Student: The target is the protein ApaG, with this sequence: MTAHKDDQHMYEETTNGIRVSVRPVYLEDQSSPEDDHYVWAYNVRIENHGEDRVQLINRHWKITDGMGRCQEVRGAGVVGEQPVLAPGDSYEYTSGTPLQTPSGIMMGEYEMERSDGTGFEVTIPAFSLDSPHMSQQIH

The starting design is a 77-residue minibinder: SKFRAVYLVFDFYKLMLELLKKGYLKAYKEAKKIYDEFYDLVEKVIKEKKPKTNEELKKAVAEELEEYSKRMMEVIA

A model of the two together, with the target as the first chain:
């Protein structure tokens, strides 16, 4: 059975002029359903449509698996970087996560900083982590 | 190895290599340190406790698996 990415799994949300777009992809080659090991990548695009320079400082994820188990992840930046986005700039990165279930949900926020040093949160749209094994792995 | 399932549950290996491929060297170095520490711990447990099954090994490293997975998620996710 071959898993295919559905291009319709694009998720977007804009907060204070900052647009966050997420496209998750199930990684069949890195997954092992017989061992309850499921892996996704997600591509994130962050666009500054506002009028002020911003910097991404921190991230916070809430990850819920198919059994309802929730994990919270906090860290500085994304992929070891704290990108600075002038008006009109965008930043794109790809990372990933494993789950022990064939499906789950991710959501979160970035903490951004304006040029005057004030902080604000930018919402990361909630997105589903889907796989071709979802109907087969009910605990 | 008959213990492959333990490494697969902690298997951030390809996600870690994607960090390197994309040029995220700081994140890659952090992830690799965590991965190598966990790998060495599992090898030590195998040598010292000589588990007979994956389930025995998973049980023997259960707390460490949770701790190292959390640390890896802080870098990768």

How does it sit on the target?

Tutor: Every structure and outcome here is computed, not measured. Along the binder's first helix, L8 and D11 touch target H37, F12 meets target P98, and K14 meets target Q30. L15 lies against target V39, G96 and T97, and K22 against target T94. Binder L19, Y24 and A27 gather around target V79. In the third helix, M73 rests on target V73 and T97, while E74, I76 and the terminal A77 make backbone hydrogen bonds to the target's strands.

Student: What happens with E74F? E74 has a backbone hydrogen bond to target R59.

Tutor: The modelled interaction gets much weaker, and the binder has no reliable placement. Phenylalanine offers the same backbone, so the lost negative charge near the arginine or the added bulk may be responsible.

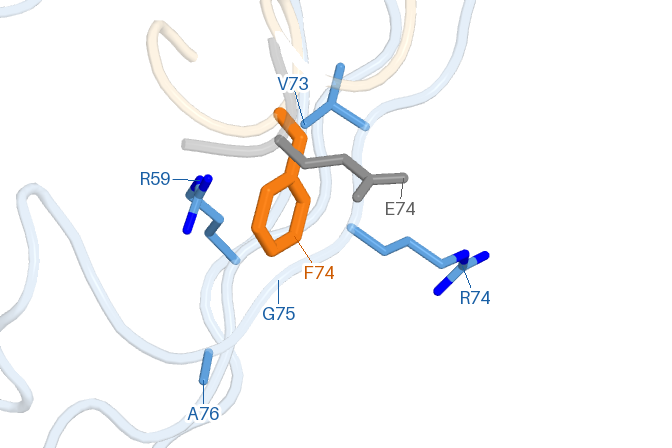
E74F beside target R59, V73 and R74, with the old side chain gray, the new one orange and the target blue. Each close-up shows one of several predicted models, with close polar atoms joined by dashes; the text counts only contacts that most of the models share.

Student: And V75I next door, where the valine only grazes target R59?

Tutor: The modelled interaction is about the same, so the baseline stays. Isoleucine also just brushes that arginine, suggesting its extra carbon adds little. Elsewhere, Y24 gains a hydrogen bond to the backbone of target T94, and L8 leaves target H37.

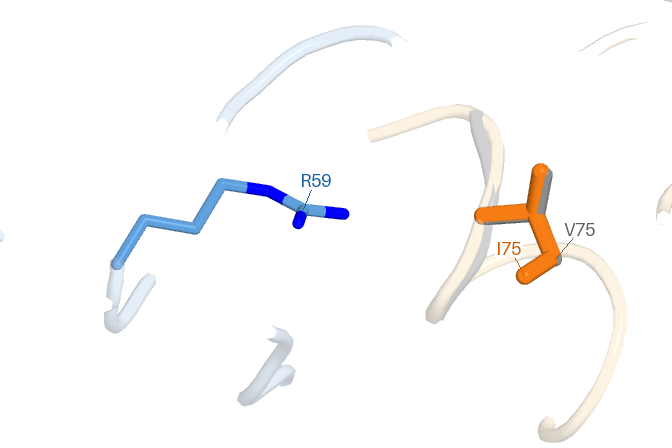
V75I beside target R59.

Student: K14N+E74Y changes the residues touching target Q30 and R59. How does it fare?

Tutor: It makes the modelled interaction much weaker, with no dependable pose. That fits an aromatic ring being unwelcome at binder position 74, though K14N may contribute.

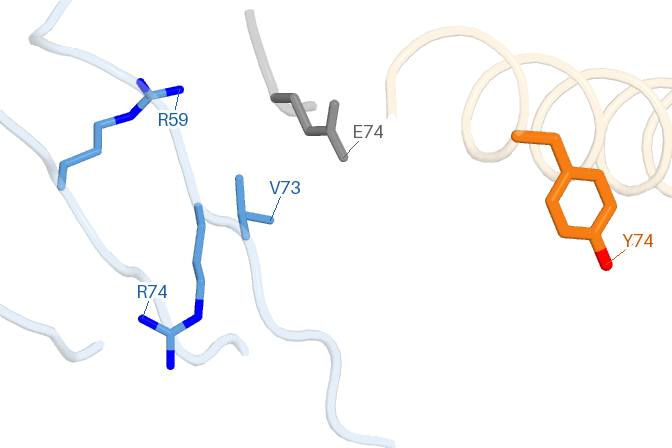
E74Y laid onto the baseline pose, near target R59, V73 and R74.

Student: What about L8D+M73Q? L8 touches target H37, and M73 lies on target V73 and T97.

Tutor: The modelled interaction gets weaker. The binder sits differently, and neither new residue holds a steady contact. Making hydrophobic contact residues polar probably costs packing, but the two effects can't be separated.

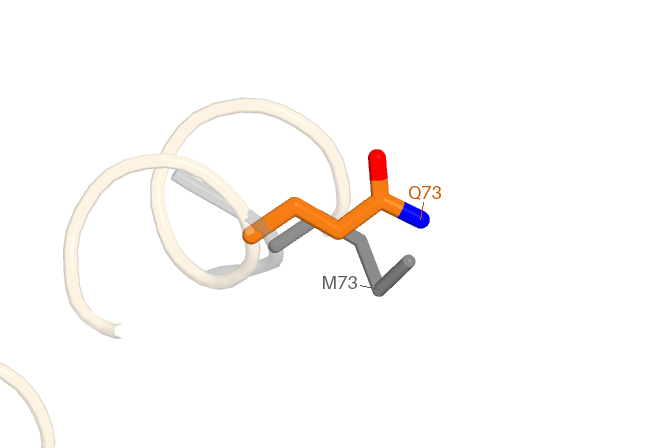
M73Q, with the old binder laid onto the new pose and no target residue close enough to draw.

Student: D11 touches target H37, and I76 has a backbone bond to target S95. What does D11N+I76L do?

Tutor: It weakens the modelled interaction. L76 keeps the bond, N11 hydrogen-bonds to target H37, and Y24 and K26 gain contacts with target T94 and G80, while L8 loses target H37. These contacts don't explain the decline.

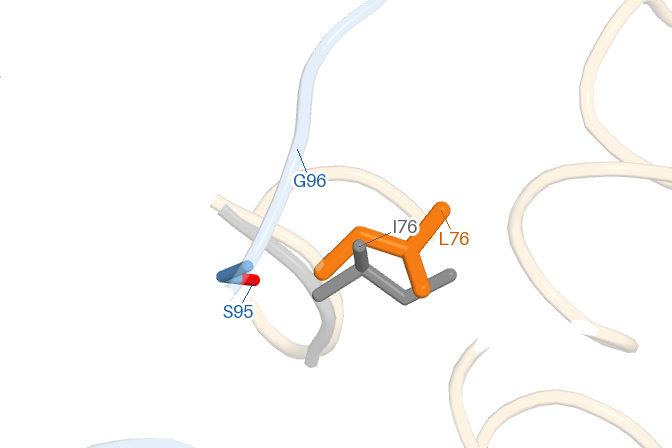
I76L beside target S95 and G96.

Student: And A5N+L19I+I76H? A5 has no steady partner, L19 touches target V79, and I76 bonds to target S95.

Tutor: Here the modelled interaction is far weaker, and no trustworthy pose emerges. A polar ring may suit binder position 76 poorly, but the variant doesn't isolate it.

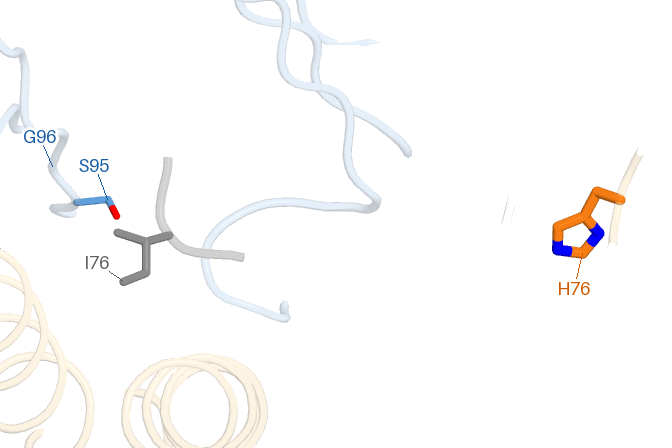
I76H laid onto the baseline pose, beside target S95 and G96.

Student: F12Y+Y24R alters the ring on target P98 and the loop residue on target V79. What follows?

Tutor: A much weaker modelled interaction, with the binder's position uncertain. Either the added hydroxyl or the swap of a ring for a positive charge could disturb these nonpolar contacts.

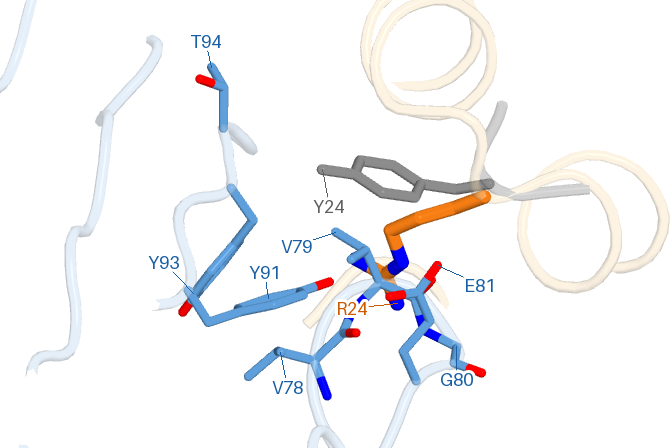
Y24R laid onto the baseline pose, near target V79, E81, Y93 and T94.

Student: What of K14D+K26R+A27T? K14 meets target Q30, while in the second helix K26 skims target G80 and A27 touches target V79.

Tutor: The modelled interaction weakens sharply, leaving no reliable pose. Threonine might crowd target V79, or the charge reversal at binder position 14 might hurt.

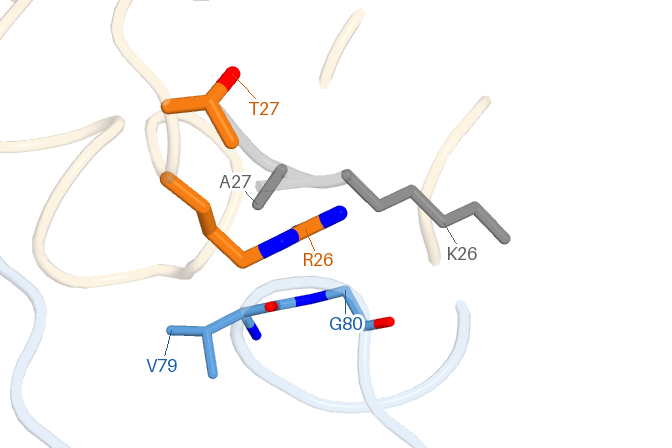
A27T and K26R laid onto the baseline pose, beside target V79 and G80.

Student: How about F12Q+K22M+I76V, at the contacts with target P98, T94 and S95, respectively?

Tutor: The modelled interaction gets weaker. Q12 still touches target P98 and hydrogen-bonds to target H37, and V76 keeps its backbone bond. However, M22 has no steady partner, and L15 slips off target G96 and T97 toward Q30. Lost packing along that strand may outweigh the new bond.

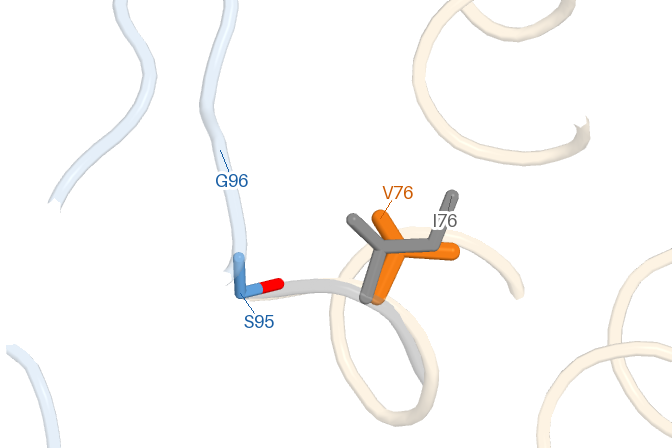
I76V beside target S95 and G96.

Student: And L8F+E74D, where the old residues contact target H37 and R59?

Tutor: This weakens the modelled interaction. D74 retains the charge and backbone bond, but F8 finds no lasting contact. The ring may be too large there, although the shorter acid could also matter.

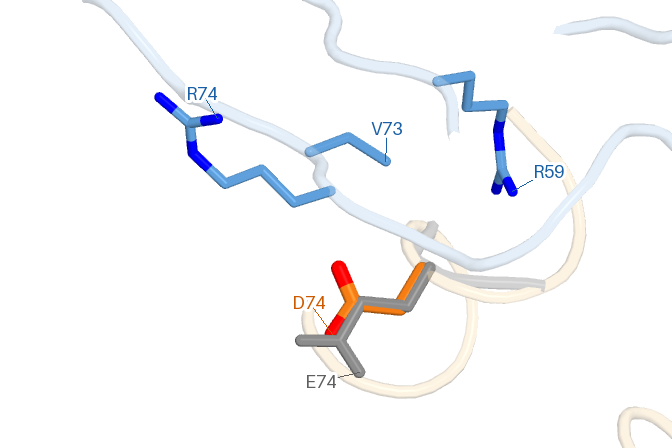
E74D beside target R59, V73 and R74.

Student: F12I+I76T replaces the residues meeting target P98 and S95. What is predicted?

Tutor: The modelled interaction gets much weaker, and the binder can't be placed with confidence. Both changes remove nonpolar surface, which may support the interface or the binder's own fold.

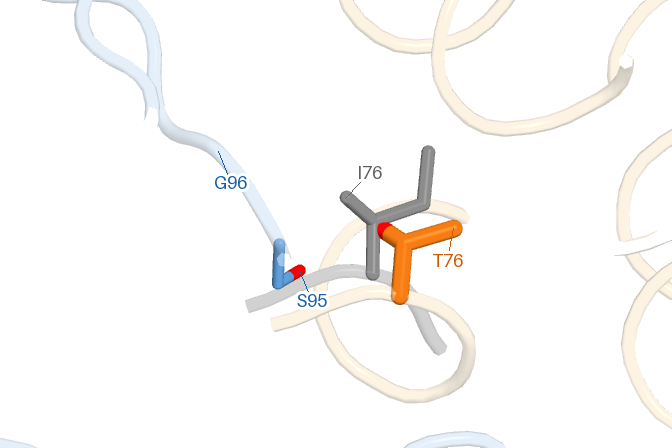
I76T beside target S95 and G96.

Student: What about S69N, at a third-helix serine with no steady target contact?

Tutor: The modelled interaction is essentially unchanged, and the starting design remains the baseline. N69 finds no steady partner either, which probably explains it.

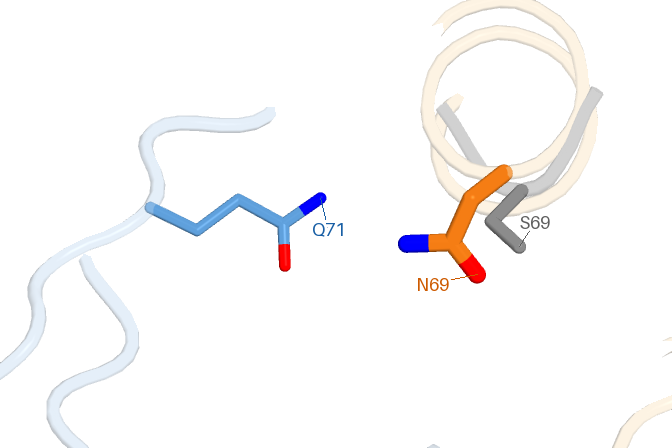
S69N near target Q71.

Student: And Y24K alone, replacing the tyrosine against target V79?

Tutor: The modelled interaction becomes far weaker, with no credible pose. Since this is the only change, it suggests that a flexible, positive side chain is a poor substitute for the ring.

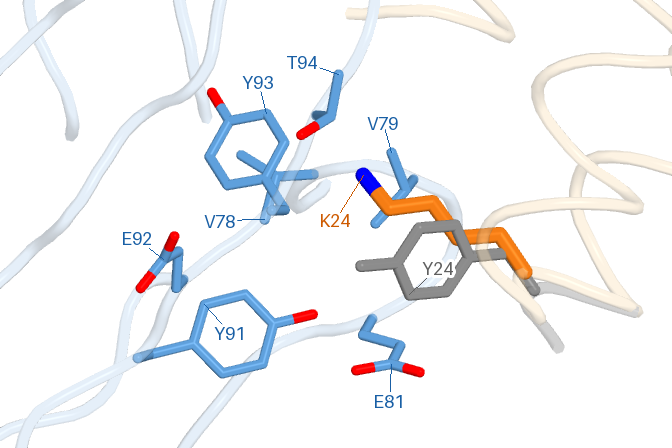
Y24K laid onto the baseline pose, near target V79, E81, Y93 and T94.

Student: What does L8A do, at the leucine touching target H37?

Tutor: The modelled interaction gets stronger, and this variant becomes the baseline. A8 still touches target H37 and adds a backbone hydrogen bond to it. F12 spreads onto target V39, G96 and T97, while L15 gives up the first two and K14 leaves target Q30. The smaller side chain probably lets the helix settle closer.

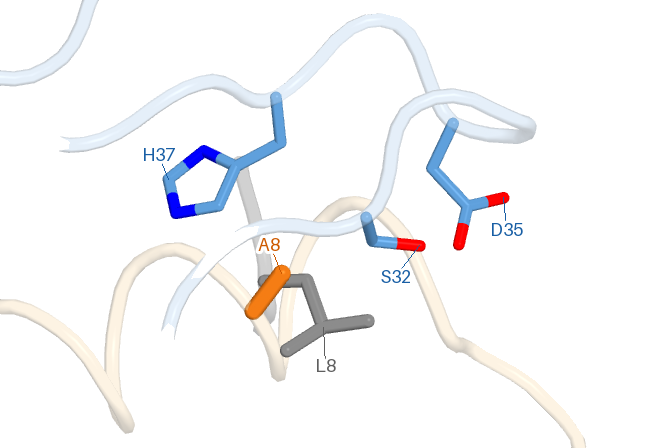
L8A beside target S32, D35 and H37.

Student: With A8 in place, what about I76E, at the backbone bond to target S95?

Tutor: It leaves the modelled interaction much weaker and the pose unresolved. The side chain evidently matters even though the bond uses the backbone, perhaps because its surroundings tolerate a charge poorly.

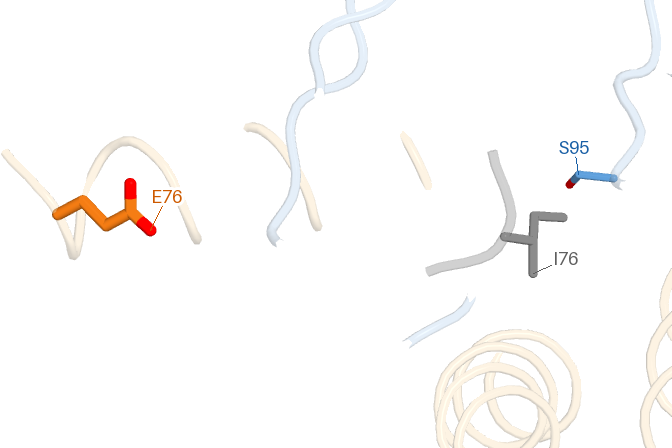
I76E laid onto the baseline pose, beside target S95.

Student: Y24 now touches target V79 and E81, V75 grazes target R59 and V79, and A77 has backbone bonds to target Y42, R59 and W61. How does Y24I+V75I+A77V fare?

Tutor: The modelled interaction weakens greatly. I24 touches target G80 and E81, but both it and A27 lose target V79. V77 drops the bond to target R59 and meets target T97, which M73 loses. A new salt bridge from R4 to target E34 doesn't compensate. V75I was neutral earlier, so the other changes are likelier causes.

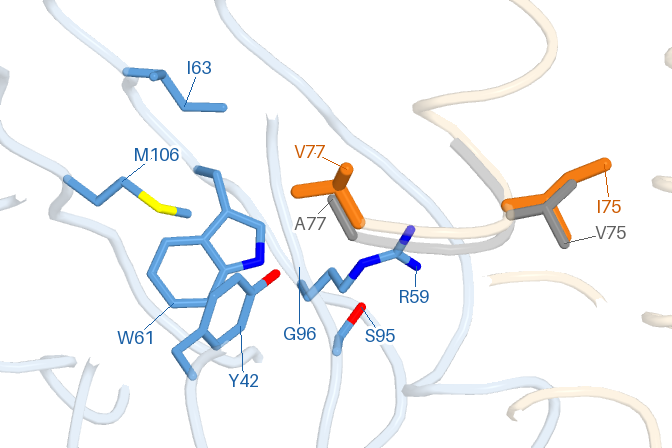
A77V and V75I near target Y42, R59, W61 and S95.

Student: And Y24H+K70Q? Y24 lies against target V79 and E81, and K70, in the third helix, has no steady partner.

Tutor: The modelled interaction strengthens, and both changes join the baseline. H24 stays on target V79 and hydrogen-bonds to target E81. Q70 bonds to target Q71 and the backbone of target E72, and E74 now touches target V73. Histidine seems to combine a flat face with a useful polar group, while glutamine's amide suits a strand. Either or both could supply the gain.

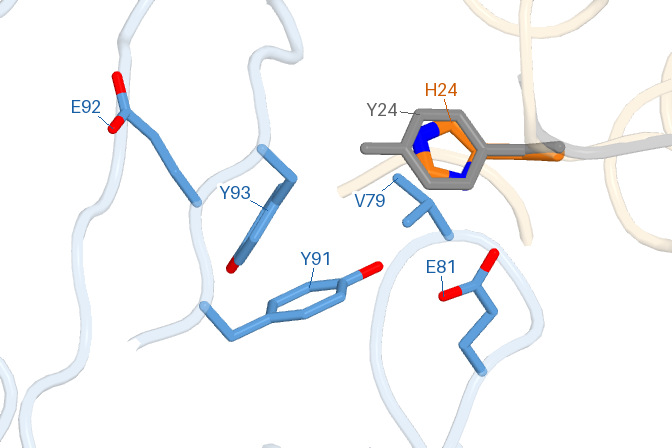
Y24H near target V79, E81, Y91 and Y93.

Student: In this baseline, R4 forms a salt bridge with target D35, while L19 and S69 only brush target T94 and Q71. What does R4H+L19I+S69N do?

Tutor: It gives a stronger modelled interaction, and all three changes are carried forward. H4 rests against target D35 and hydrogen-bonds to it, I19 settles on target T94, and N69 bonds to target Q71. A77 also gains packing against target W61. S69N did nothing alone earlier, so its bond may depend on neighbouring Q70, but no single change can take the credit.

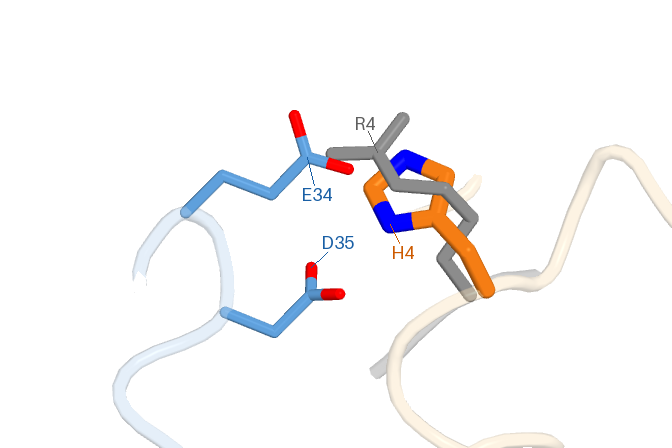
R4H beside target E34 and D35.

Student: What about M16E+E67D+Q70K? M16, in the first helix, lies on target S95 and G96, E67 has no steady contact, and Q70 bonds to target Q71 and E72.

Tutor: The modelled interaction gets much weaker. E16 still touches target S95 and bonds to the backbone of target G96, and D67 remains unengaged. K70 merely skims target Q71, N69 loses its bond there, and M73 and A77 lose packing on target V73 and W61. The broken hydrogen bonds and a charge in methionine's place are both plausible causes.

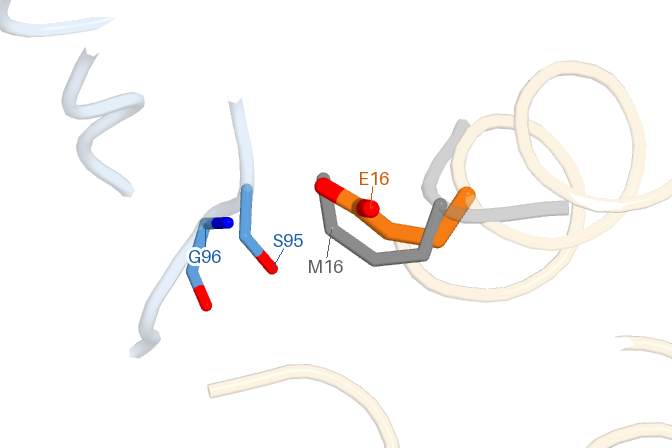
M16E beside target S95 and G96.

Student: Which design comes out best overall?

Tutor: The one carrying R4H+L8A+L19I+Y24H+S69N+K70Q. Its interface is confidently predicted, and its modelled interaction is much stronger than the starting design's. Its sequence is: SKFHAVYAVFDFYKLMLEILKKGHLKAYKEAKKIYDEFYDLVEKVIKEKKPKTNEELKKAVAEELEEYNQRMMEVIA

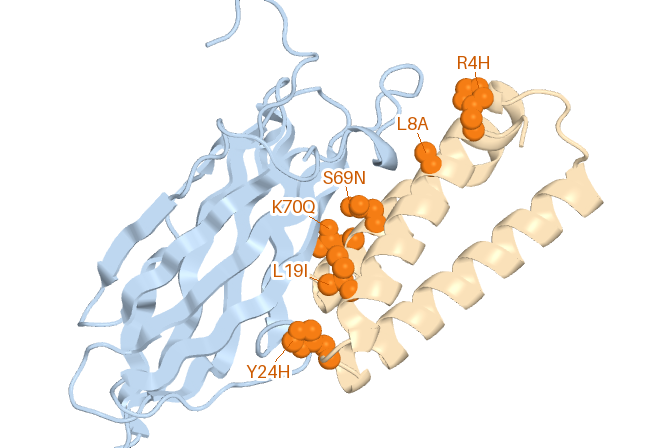
The final complex, with the target pale blue, the binder pale orange and side chains that differ from the start as orange spheres.

Student: So what does this target want from a binder?

Tutor: In the first helix, the predictions favor a small residue at position 8 against target H37, the only gain traced to a single change. Beside it they favor nonpolar F12, M16 and I19 along the target strand from T94 to P98. Target V79 is covered by binder L20, A27 and a ring at position 24, either tyrosine or histidine.

At the binder's far end, they favor M73 on target V73 and T97, with E74, I76 and A77 retained for the stretch whose backbone bonds to target R59, S95 and W61. Polar side chains complete the interface: H4 with target D35, H24 with target E81, and the amides N69 and Q70 with target Q71.

The clearest things to avoid, according to the predictions, are lysine at binder position 24, phenylalanine at 74 and glutamate at 76. Replacing F12, or making M16 or M73 polar, also looks unfavorable, though that evidence comes only from combined changes.